# A minibinder on the helical face of a killer protein

The surface we set our eyes on here was mostly helical. It had a greasy patch of leucine, proline, isoleucine and valine side chains, an asparagine in a loop, and a scattering of glutamates. It belonged to the plasmid maintenance system killer protein from Bacillota, and an 83-residue minibinder covered it. Nobody made or tested these binders; both structures and outcomes were computed.

The target sequence: MQIIKTKTYIKDLQKKIKNKHKKKEQETIEAIEELMIQSKNRQEVIINPLSRVYNIEKKQGNLKEIYTANINMKLRMYIKPIGEYPYKLEKIVEVELREIDDQHYGEG

The starting binder: PSEEEKGLSEDQLELLELINETIAILENNPGSYPAKKPVSPERAKRFVKRLKEIKKELVKPKTLSALVRVGNSLMFLLQEIKQ

Co-folded model of the target and the binder:
Amino acid sequence: MQIIKTKTYIKDLQKKIKNKHKKKEQETIEAIEELMIQSKNRQEVIINPLSRVYNIEKKQGNLKEIYTANINMKLRMYIKPIGEYPYKLEKIVEVELREIDDQHYGEG
Amino acid sequence: PSEEEKGLSEDQLELLELINETIAILENNPGSYPAKKPVSPERAKRFVKRLKEIKKELVKPKTLSALVRVGNSLMFLLQEIKQ
């Protein structure tokens, strides 16, 4: 499926991961990206056992249009499906990678 | 076990745990595996063989693309078992 990386996502990746030499986190980010690239749609992403490994889950409340994936215990990748909410996952073939946020920094 | 020797060791270990748990159920009590149609002992034997093949591919050092392809293979097999 298609992934779109926002300027914020690219900046977060550089500043929070690459500049800090977090090789394990970078490999995890790349695996999550590759999972989405190799999947036909969001349905295939969600049912994939790797989705459980990265704890790819739909958010609730104010972030109900957002999925997160765990990069480590603190860092999350924020993913927005492109399509009409509520999502029909089999029809979602494009996502936007919005940001990488450390929960410690992202509280607020 | 050395996490450095296994590449994405946490990711590989979590998938490995899922595979081993599935094999254990299918070997010891296949009818209890959550599926729409109960898994027969003969189908379970075939599924265990295929799970062991995926397990061999999972533990090899690989590219991220190869890891994801193993995850996809496991996804399709688990979907087949649950039918």
């Amino acid at each position: 499926m298609q992934i779109i990386k926002t300027k914020t996502y690219i900046k977060d990746l550089q500043k929070k991961i690459k500049n800090k030499h977090k090789k394990k986190e970078q490999e995890t980010i790349e695996a999550i990206e590759e999972l989405m690239i190799q999947s036909k749609n969001r349905q295939e992403v969600i049912i994939n056992p790797l989705s459980r490994v990265y704890n790819i889950e739909k958010k609730q409340g104010n972030l109900k249009e957002i999925y997160t994936a765990n990069i480590n215990m603190k860092l999350r990748m924020y993913i927005k499906p492109i399509g009409e909410y509520p999502y029909k996952l089999e029809k979602i073939v494009e996502v936007e990678l919005r940001e990488i946020d450390d929960q410690h920094y992202g509280e607020g | 076990p050395s996490e450095e020797e296994k590449g994405l060791s946490e990711d590989q270990l979590e998938l490995l745990e899922l595979i081993n748990e599935t094999i254990a159920i299918l070997e010891n009590n296949p009818g209890s595996y959550p599926a729409k149609k109960p898994v027969s002992p003969e189908r379970a034997k075939r599924f265990v063989k295929r799970l062991k093949e995926i397990k061999k591919e999972l533990v090899k050092p690989k590219t991220l693309s190869a890891l994801v392809r193993v995850g996809n293979s496991l996804m399709f097999l688990l979907q087949e078992i649950k039918q």

From the binder's first helix, Asp11, Glu14, Leu15 and Leu18 lay across the target's Pro49, Leu50, Val53 and Tyr54. Its third helix ran from Leu64, beside target Glu30, to Gln79, beside target Ile47. Each design was made from the best one so far, which I'll call the parent, and was compared with it.

## Around target Pro49, and out to Lys24

The first design carried M75G, and its predicted binding strength was far higher than the parent's. Binder Met75, on the third helix, had rested against target Glu44, Ile47, Asn48 and Pro49, whereas glycine only grazed Ile47 and Pro49. Binder Asn72 lost its hydrogen bonds, but the backbone of binder Val68 gained one to target Asn48, and binder Phe76 reached target Glu44. Removing the side chain probably let the helix settle more comfortably. This became the parent.

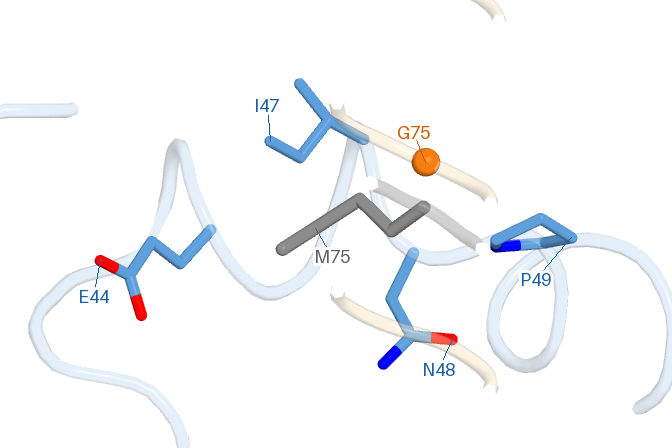
M75G beside target Glu44, Ile47, Asn48 and Pro49, with the old side chain gray, the new residue orange and the target's residues blue. Each close-up shows one of several predicted models, with close polar atoms joined by dashes; the text follows the consensus of the predictions, so the two can differ.

My reading of the prediction for E10D was that it left binding about unchanged. Glutamate and aspartate at this first-helix position both formed a salt bridge with target Lys24, so the shorter acid apparently reached well enough. The parent stayed.

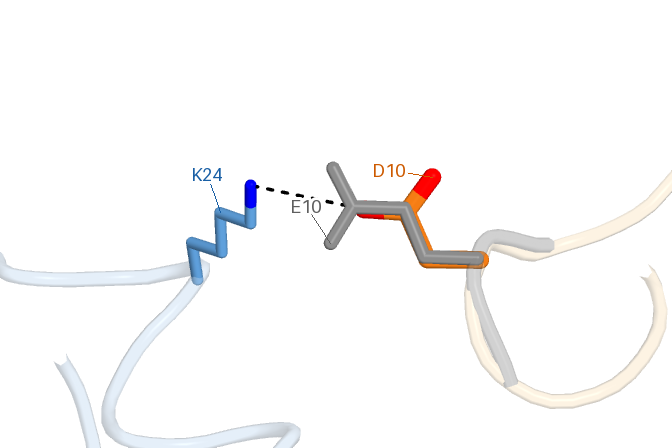
E10D beside target Lys24.

For modelled binding, G71N was severely detrimental. Binder Gly71, on the third helix, had just brushed target Asn48 and Pro49, and with asparagine there the binder could not be placed reliably. I suspect there was no room for a side chain.

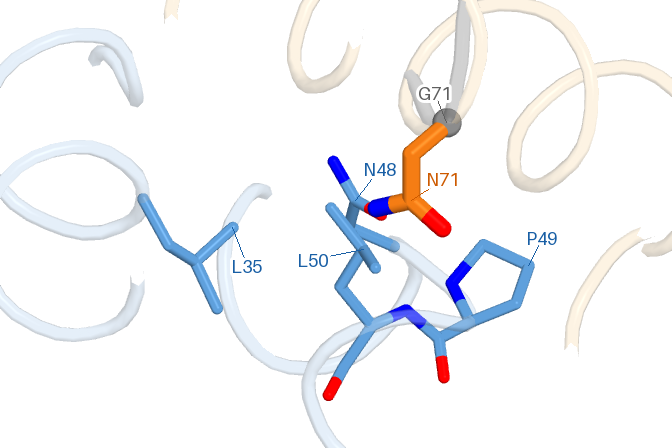
G71N laid onto the parent's pose, near target Leu35, Asn48, Pro49 and Leu50.

With L64Y+N72H, computed binding came out weaker than the parent's. Tyr64 gave up target Glu30, reached Leu50 and hydrogen-bonded to Tyr54. His72 hydrogen-bonded to target Ser39 and Asn48, where asparagine had made only glancing contacts. This richer interface did not explain the decline, and neither replacement could be blamed alone.

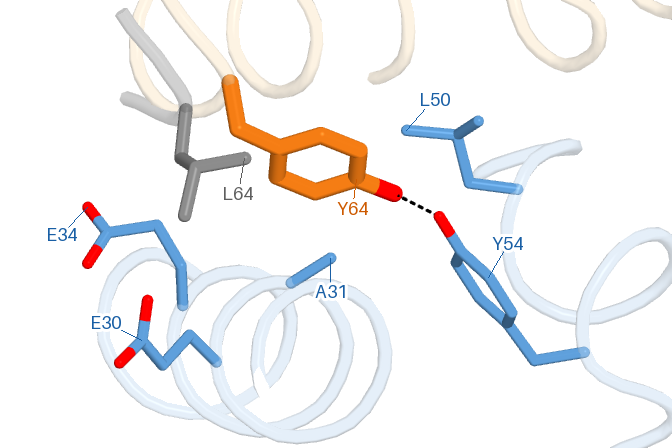
L64Y among target Glu30, Ala31, Glu34, Leu50 and Tyr54.

L74V, by the prediction, weakened binding greatly. Both side chains leaned from the third helix onto target Pro49, so the contacts offered no clear reason. Valine is shorter and less suited to a helix than leucine, and either property might have mattered.

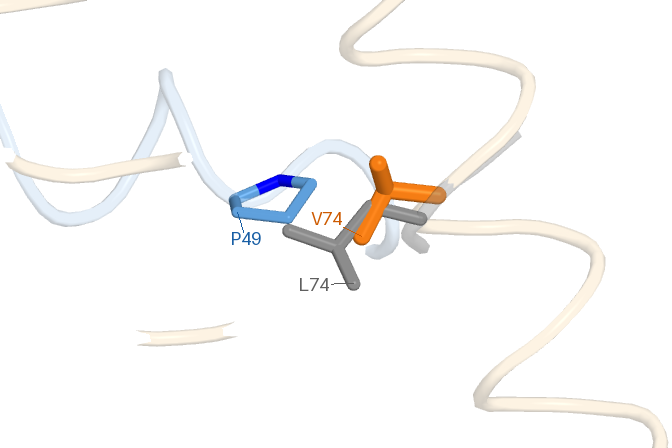
L74V against target Pro49.

G75Q was strongly detrimental to predicted binding. Glycine had sat lightly over target Ile47 and Pro49, while glutamine yielded no trustworthy arrangement of the complex. Like the earlier methionine, it probably put bulk where the helix needed clearance.

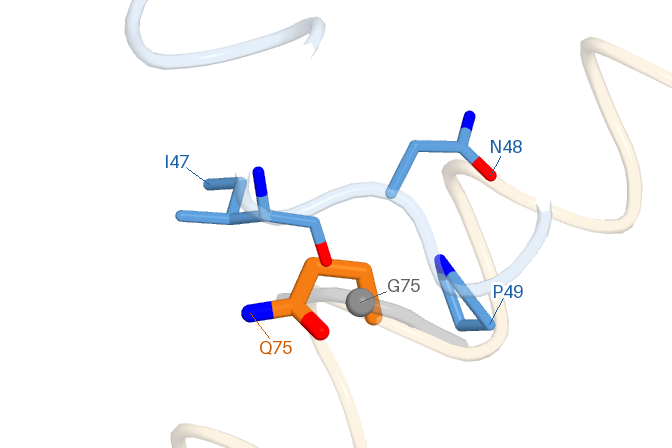
G75Q near target Ile47, Asn48 and Pro49.

## The flanks at target Tyr54, Gln38 and Glu44

Binding strength for D11P was predicted to exceed the parent's. Binder Asp11 had touched target Leu50 and hydrogen-bonded to Tyr54; proline merely skimmed both. Meanwhile, binder Ser65 gained a hydrogen bond to target Gln38. Proline often suits the beginning of a helix, and removing a charge beside a greasy patch may also have helped. D11P was carried forward with M75G.

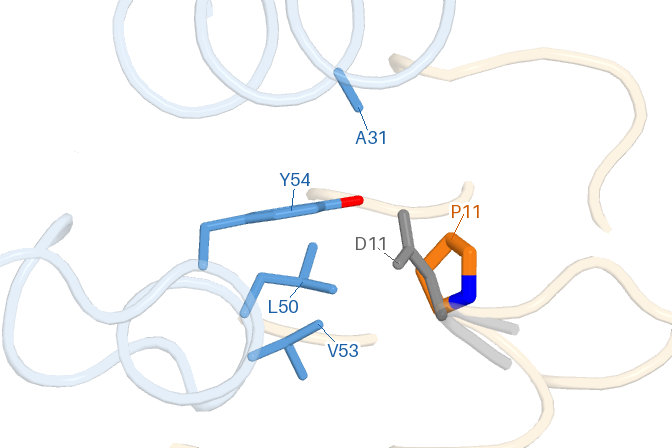
D11P with target Ala31, Leu50, Val53 and Tyr54.

The computation suggested that R69Y+N72D weakened binding. Binder position 69 hardly met target Gln38 with either side chain. Asp72, however, put a negative charge near target Glu44, and binder Glu10 lost its salt bridge to target Lys24. Repulsion was a plausible cause, although the replacements were never separated.

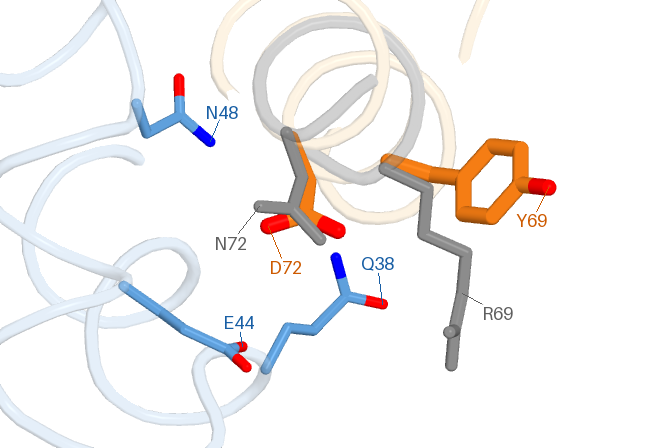
R69Y+N72D near target Gln38, Glu44 and Asn48.

For computed binding, V68E+G75Q was very damaging. Binder Val68 had nestled among target Glu34, Leu35 and Gln38, and now no dependable complex emerged. An acid would probably sit badly beside Glu34, but G75Q had already done similar harm alone, so the share due to V68E was unknown.

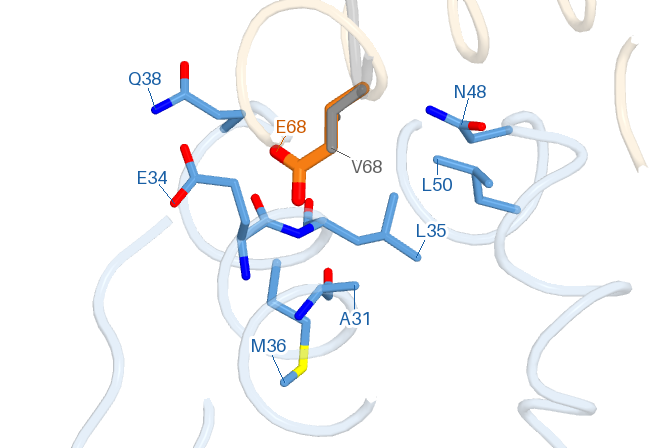
V68E laid onto the parent's pose, among target residues including Glu34, Leu35, Gln38 and Asn48.

With F76W, predicted binding was about level with the parent's. Binder Phe76 had rested on target Ile47, and tryptophan kept that contact while adding a hydrogen bond to target Glu44. Binder Ser65 lost its bond to target Gln38, perhaps offsetting the gain. Phenylalanine stayed.

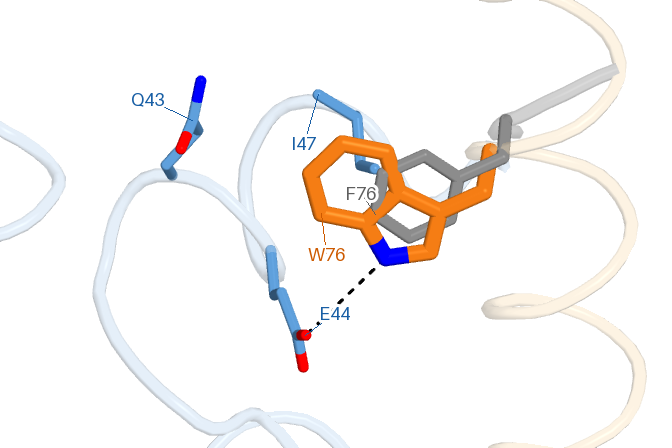
F76W beside target Gln43, Glu44 and Ile47.

## The ends of the site, at target Glu30 and Ile47

I took from the prediction that L64P+Q79I strengthened binding. Pro64 kept leucine's contacts with target Glu30 and Ala31 but released Glu34, and Ile79 lay on target Ile47 as glutamine had. Binder Ser65 now met target Glu34 and made a backbone hydrogen bond to Gln38, and binder Leu67 reached target Leu50, although binder Glu10 lost its salt bridge.

Proline may have steadied the start of the third helix, or isoleucine may have been a better partner for a nonpolar neighbour. Neither was tried alone, and both entered the new parent.

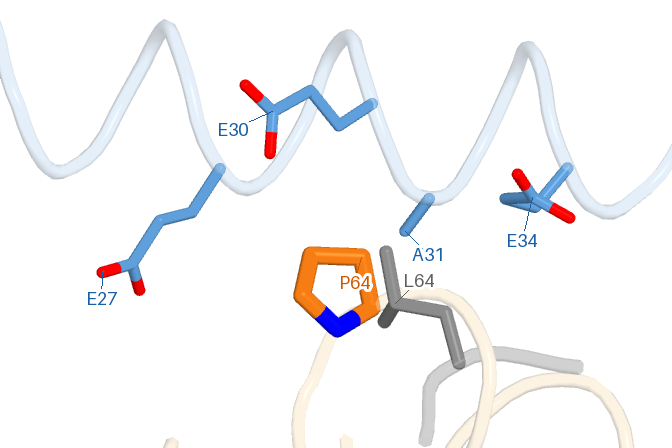
L64P beside target Glu27, Glu30, Ala31 and Glu34.

F76H was essentially neutral for modelled binding. Phenylalanine had lain against target Glu44 and Ile47, and histidine exchanged that packing for a hydrogen bond to Glu44. It looked like an even trade, and the parent was kept.

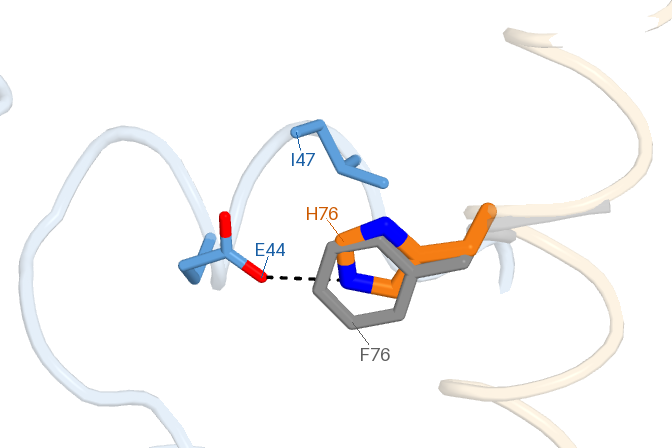
F76H with target Glu44 and Ile47.

For P11W+P64Y, predicted binding fell far below the parent's. Binder Pro11 had skimmed target Leu50, Val53 and Tyr54, and Pro64 had sat on target Glu30 and Ala31. The binder now docked differently: Trp11 met target Arg52 and Val53, while Tyr64 touched the target's own Asn72 and Met73 and hydrogen-bonded to its Asn70. Perhaps the original arrangement could not accommodate both large rings.

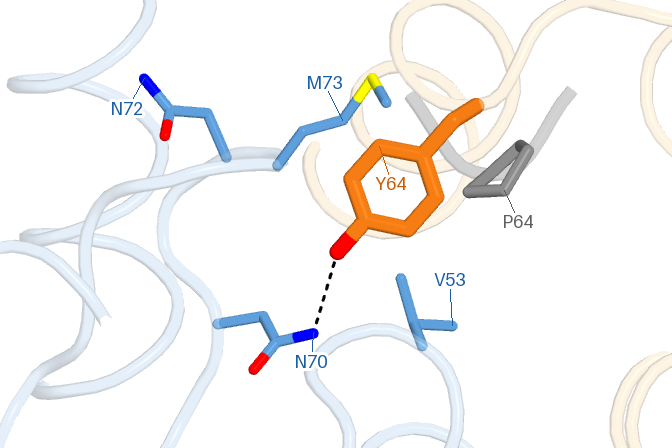
P64Y with the parent laid onto the new pose, near target Val53, Asn70, Asn72 and Met73.

## The middle, at target Asn48 and Leu50

G75Q came up again on this newer parent, and the model indicated that it weakened binding. Where glycine had made only faint contact, glutamine lay against target Ile47, Asn48 and Pro49 and hydrogen-bonded to Asn48. But binder Val68 lost its backbone bond to that asparagine, and binder Leu67 and Phe76 lost hold of target Leu50 and Glu44, respectively. Notice the likeness to methionine: local contacts seemed to come at the neighbours' expense.

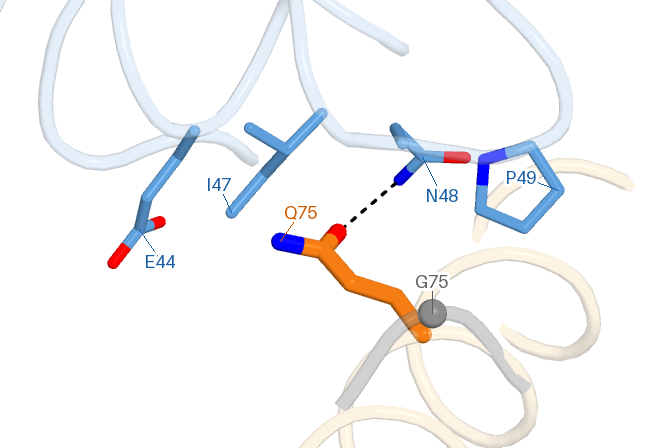
G75Q among target Glu44, Ile47, Asn48 and Pro49.

For predicted binding, N72T was about neutral. In this parent, binder Asn72 hydrogen-bonded to target Gln38 and Asn48, and threonine kept only the bond to Asn48. The link to Gln38 therefore seemed dispensable, though asparagine remained in place.

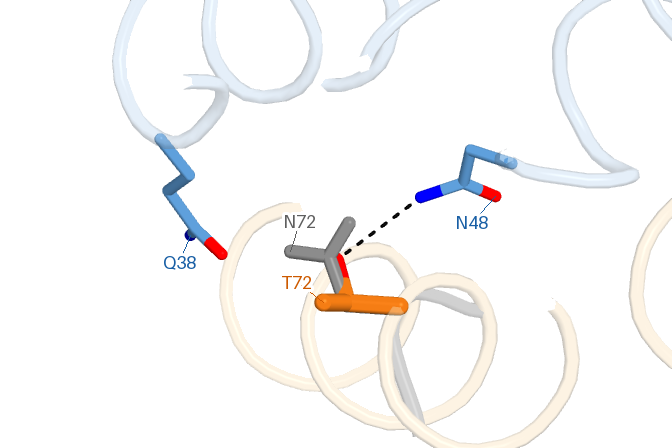
N72T beside target Gln38 and Asn48.

Computed binding for G75Y was much weaker than for the parent. Glycine's light touch on target Ile47 and Pro49 gave way to a complex that could not be modelled with confidence. Tyrosine presumably crowded the same tight spot as methionine and glutamine.

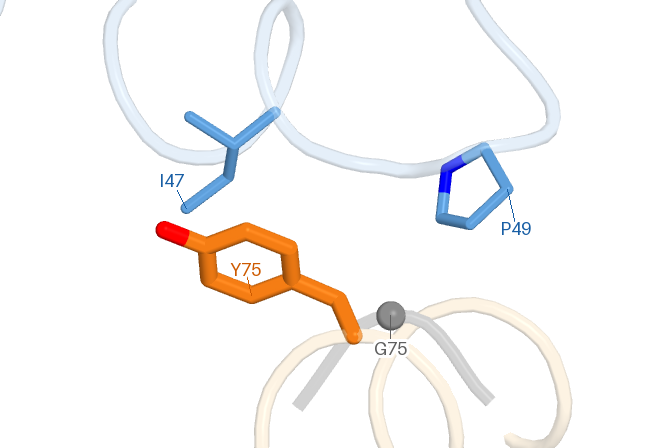
G75Y near target Ile47 and Pro49.

P11E+V68E, as I read the prediction, weakened binding sharply. Binder Pro11 had been at the edge of contact, while Val68 had been surrounded by target Ala31, Glu34, Leu35, Gln38 and Leu50. With the glutamates, the binder found no convincing placement. Burying a charge at position 68 was my main suspect, but V68E never appeared alone.

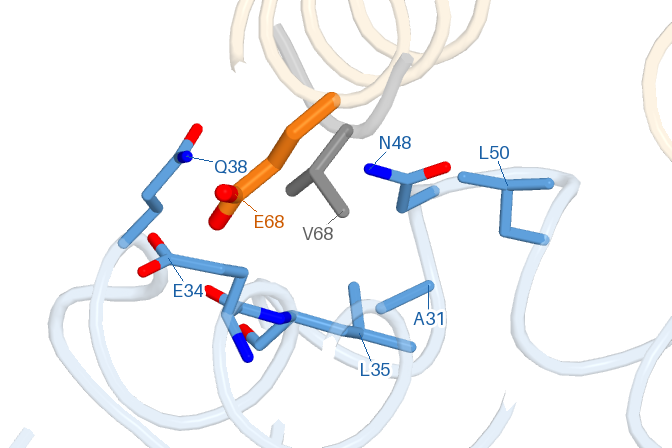
V68E laid onto the parent's pose, among target Ala31, Glu34, Leu35, Gln38, Asn48 and Leu50.

L67Y was highly detrimental to modelled binding. Binder Leu67 had leaned on target Leu50, whereas tyrosine met target Val53 with the binder in a different pose. The ring was probably too large for the space that leucine had filled.

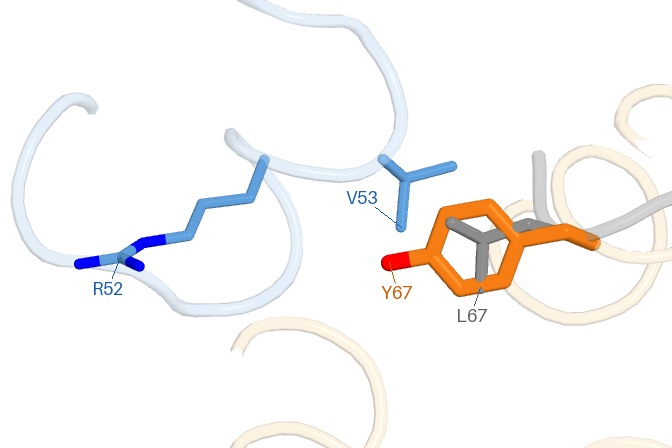
L67Y with the parent laid onto the new pose, near target Arg52 and Val53.

## The whole interface

The best design overall carried D11P+L64P+M75G+Q79I. Its predicted binding was far better than that of the starting binder, and its interface was modelled with confidence.

Its sequence: PSEEEKGLSEPQLELLELINETIAILENNPGSYPAKKPVSPERAKRFVKRLKEIKKELVKPKTPSALVRVGNSLGFLLIEIKQ

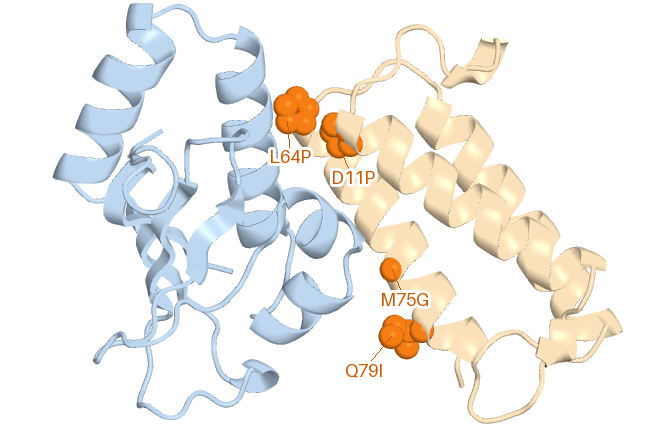
The final complex, with the target pale blue, the binder pale orange and the replacements D11P+L64P+M75G+Q79I as orange spheres.

So what did this target want? Above all, the predictions favored a third helix lying close over target Ile47, Asn48 and Pro49, with glycine at binder positions 71 and 75. Every larger residue tried at either position fared worse, even when it made more contacts of its own.

Around those glycines, they favored moderate aliphatic side chains: binder Leu74 on target Pro49, Leu67 on target Leu50, and probably Val68 beside target Leu35, with its backbone bonded to Asn48. Binder Leu15 and Leu18 also covered this patch, but were never varied. Toward the ends, the predictions favored proline at binder position 11, and Pro64 with Ile79 as a pair. There was more freedom elsewhere, since position 10 accepted either acid, 72 accepted asparagine or threonine, and 76 accepted phenylalanine, tryptophan or histidine.

The predictions argued against valine at binder position 74, tyrosine at 67 and large rings at 11 and 64 together. On the less certain evidence of paired replacements, they also argued against acids at 68 and 72, where the target already presented glutamates of its own.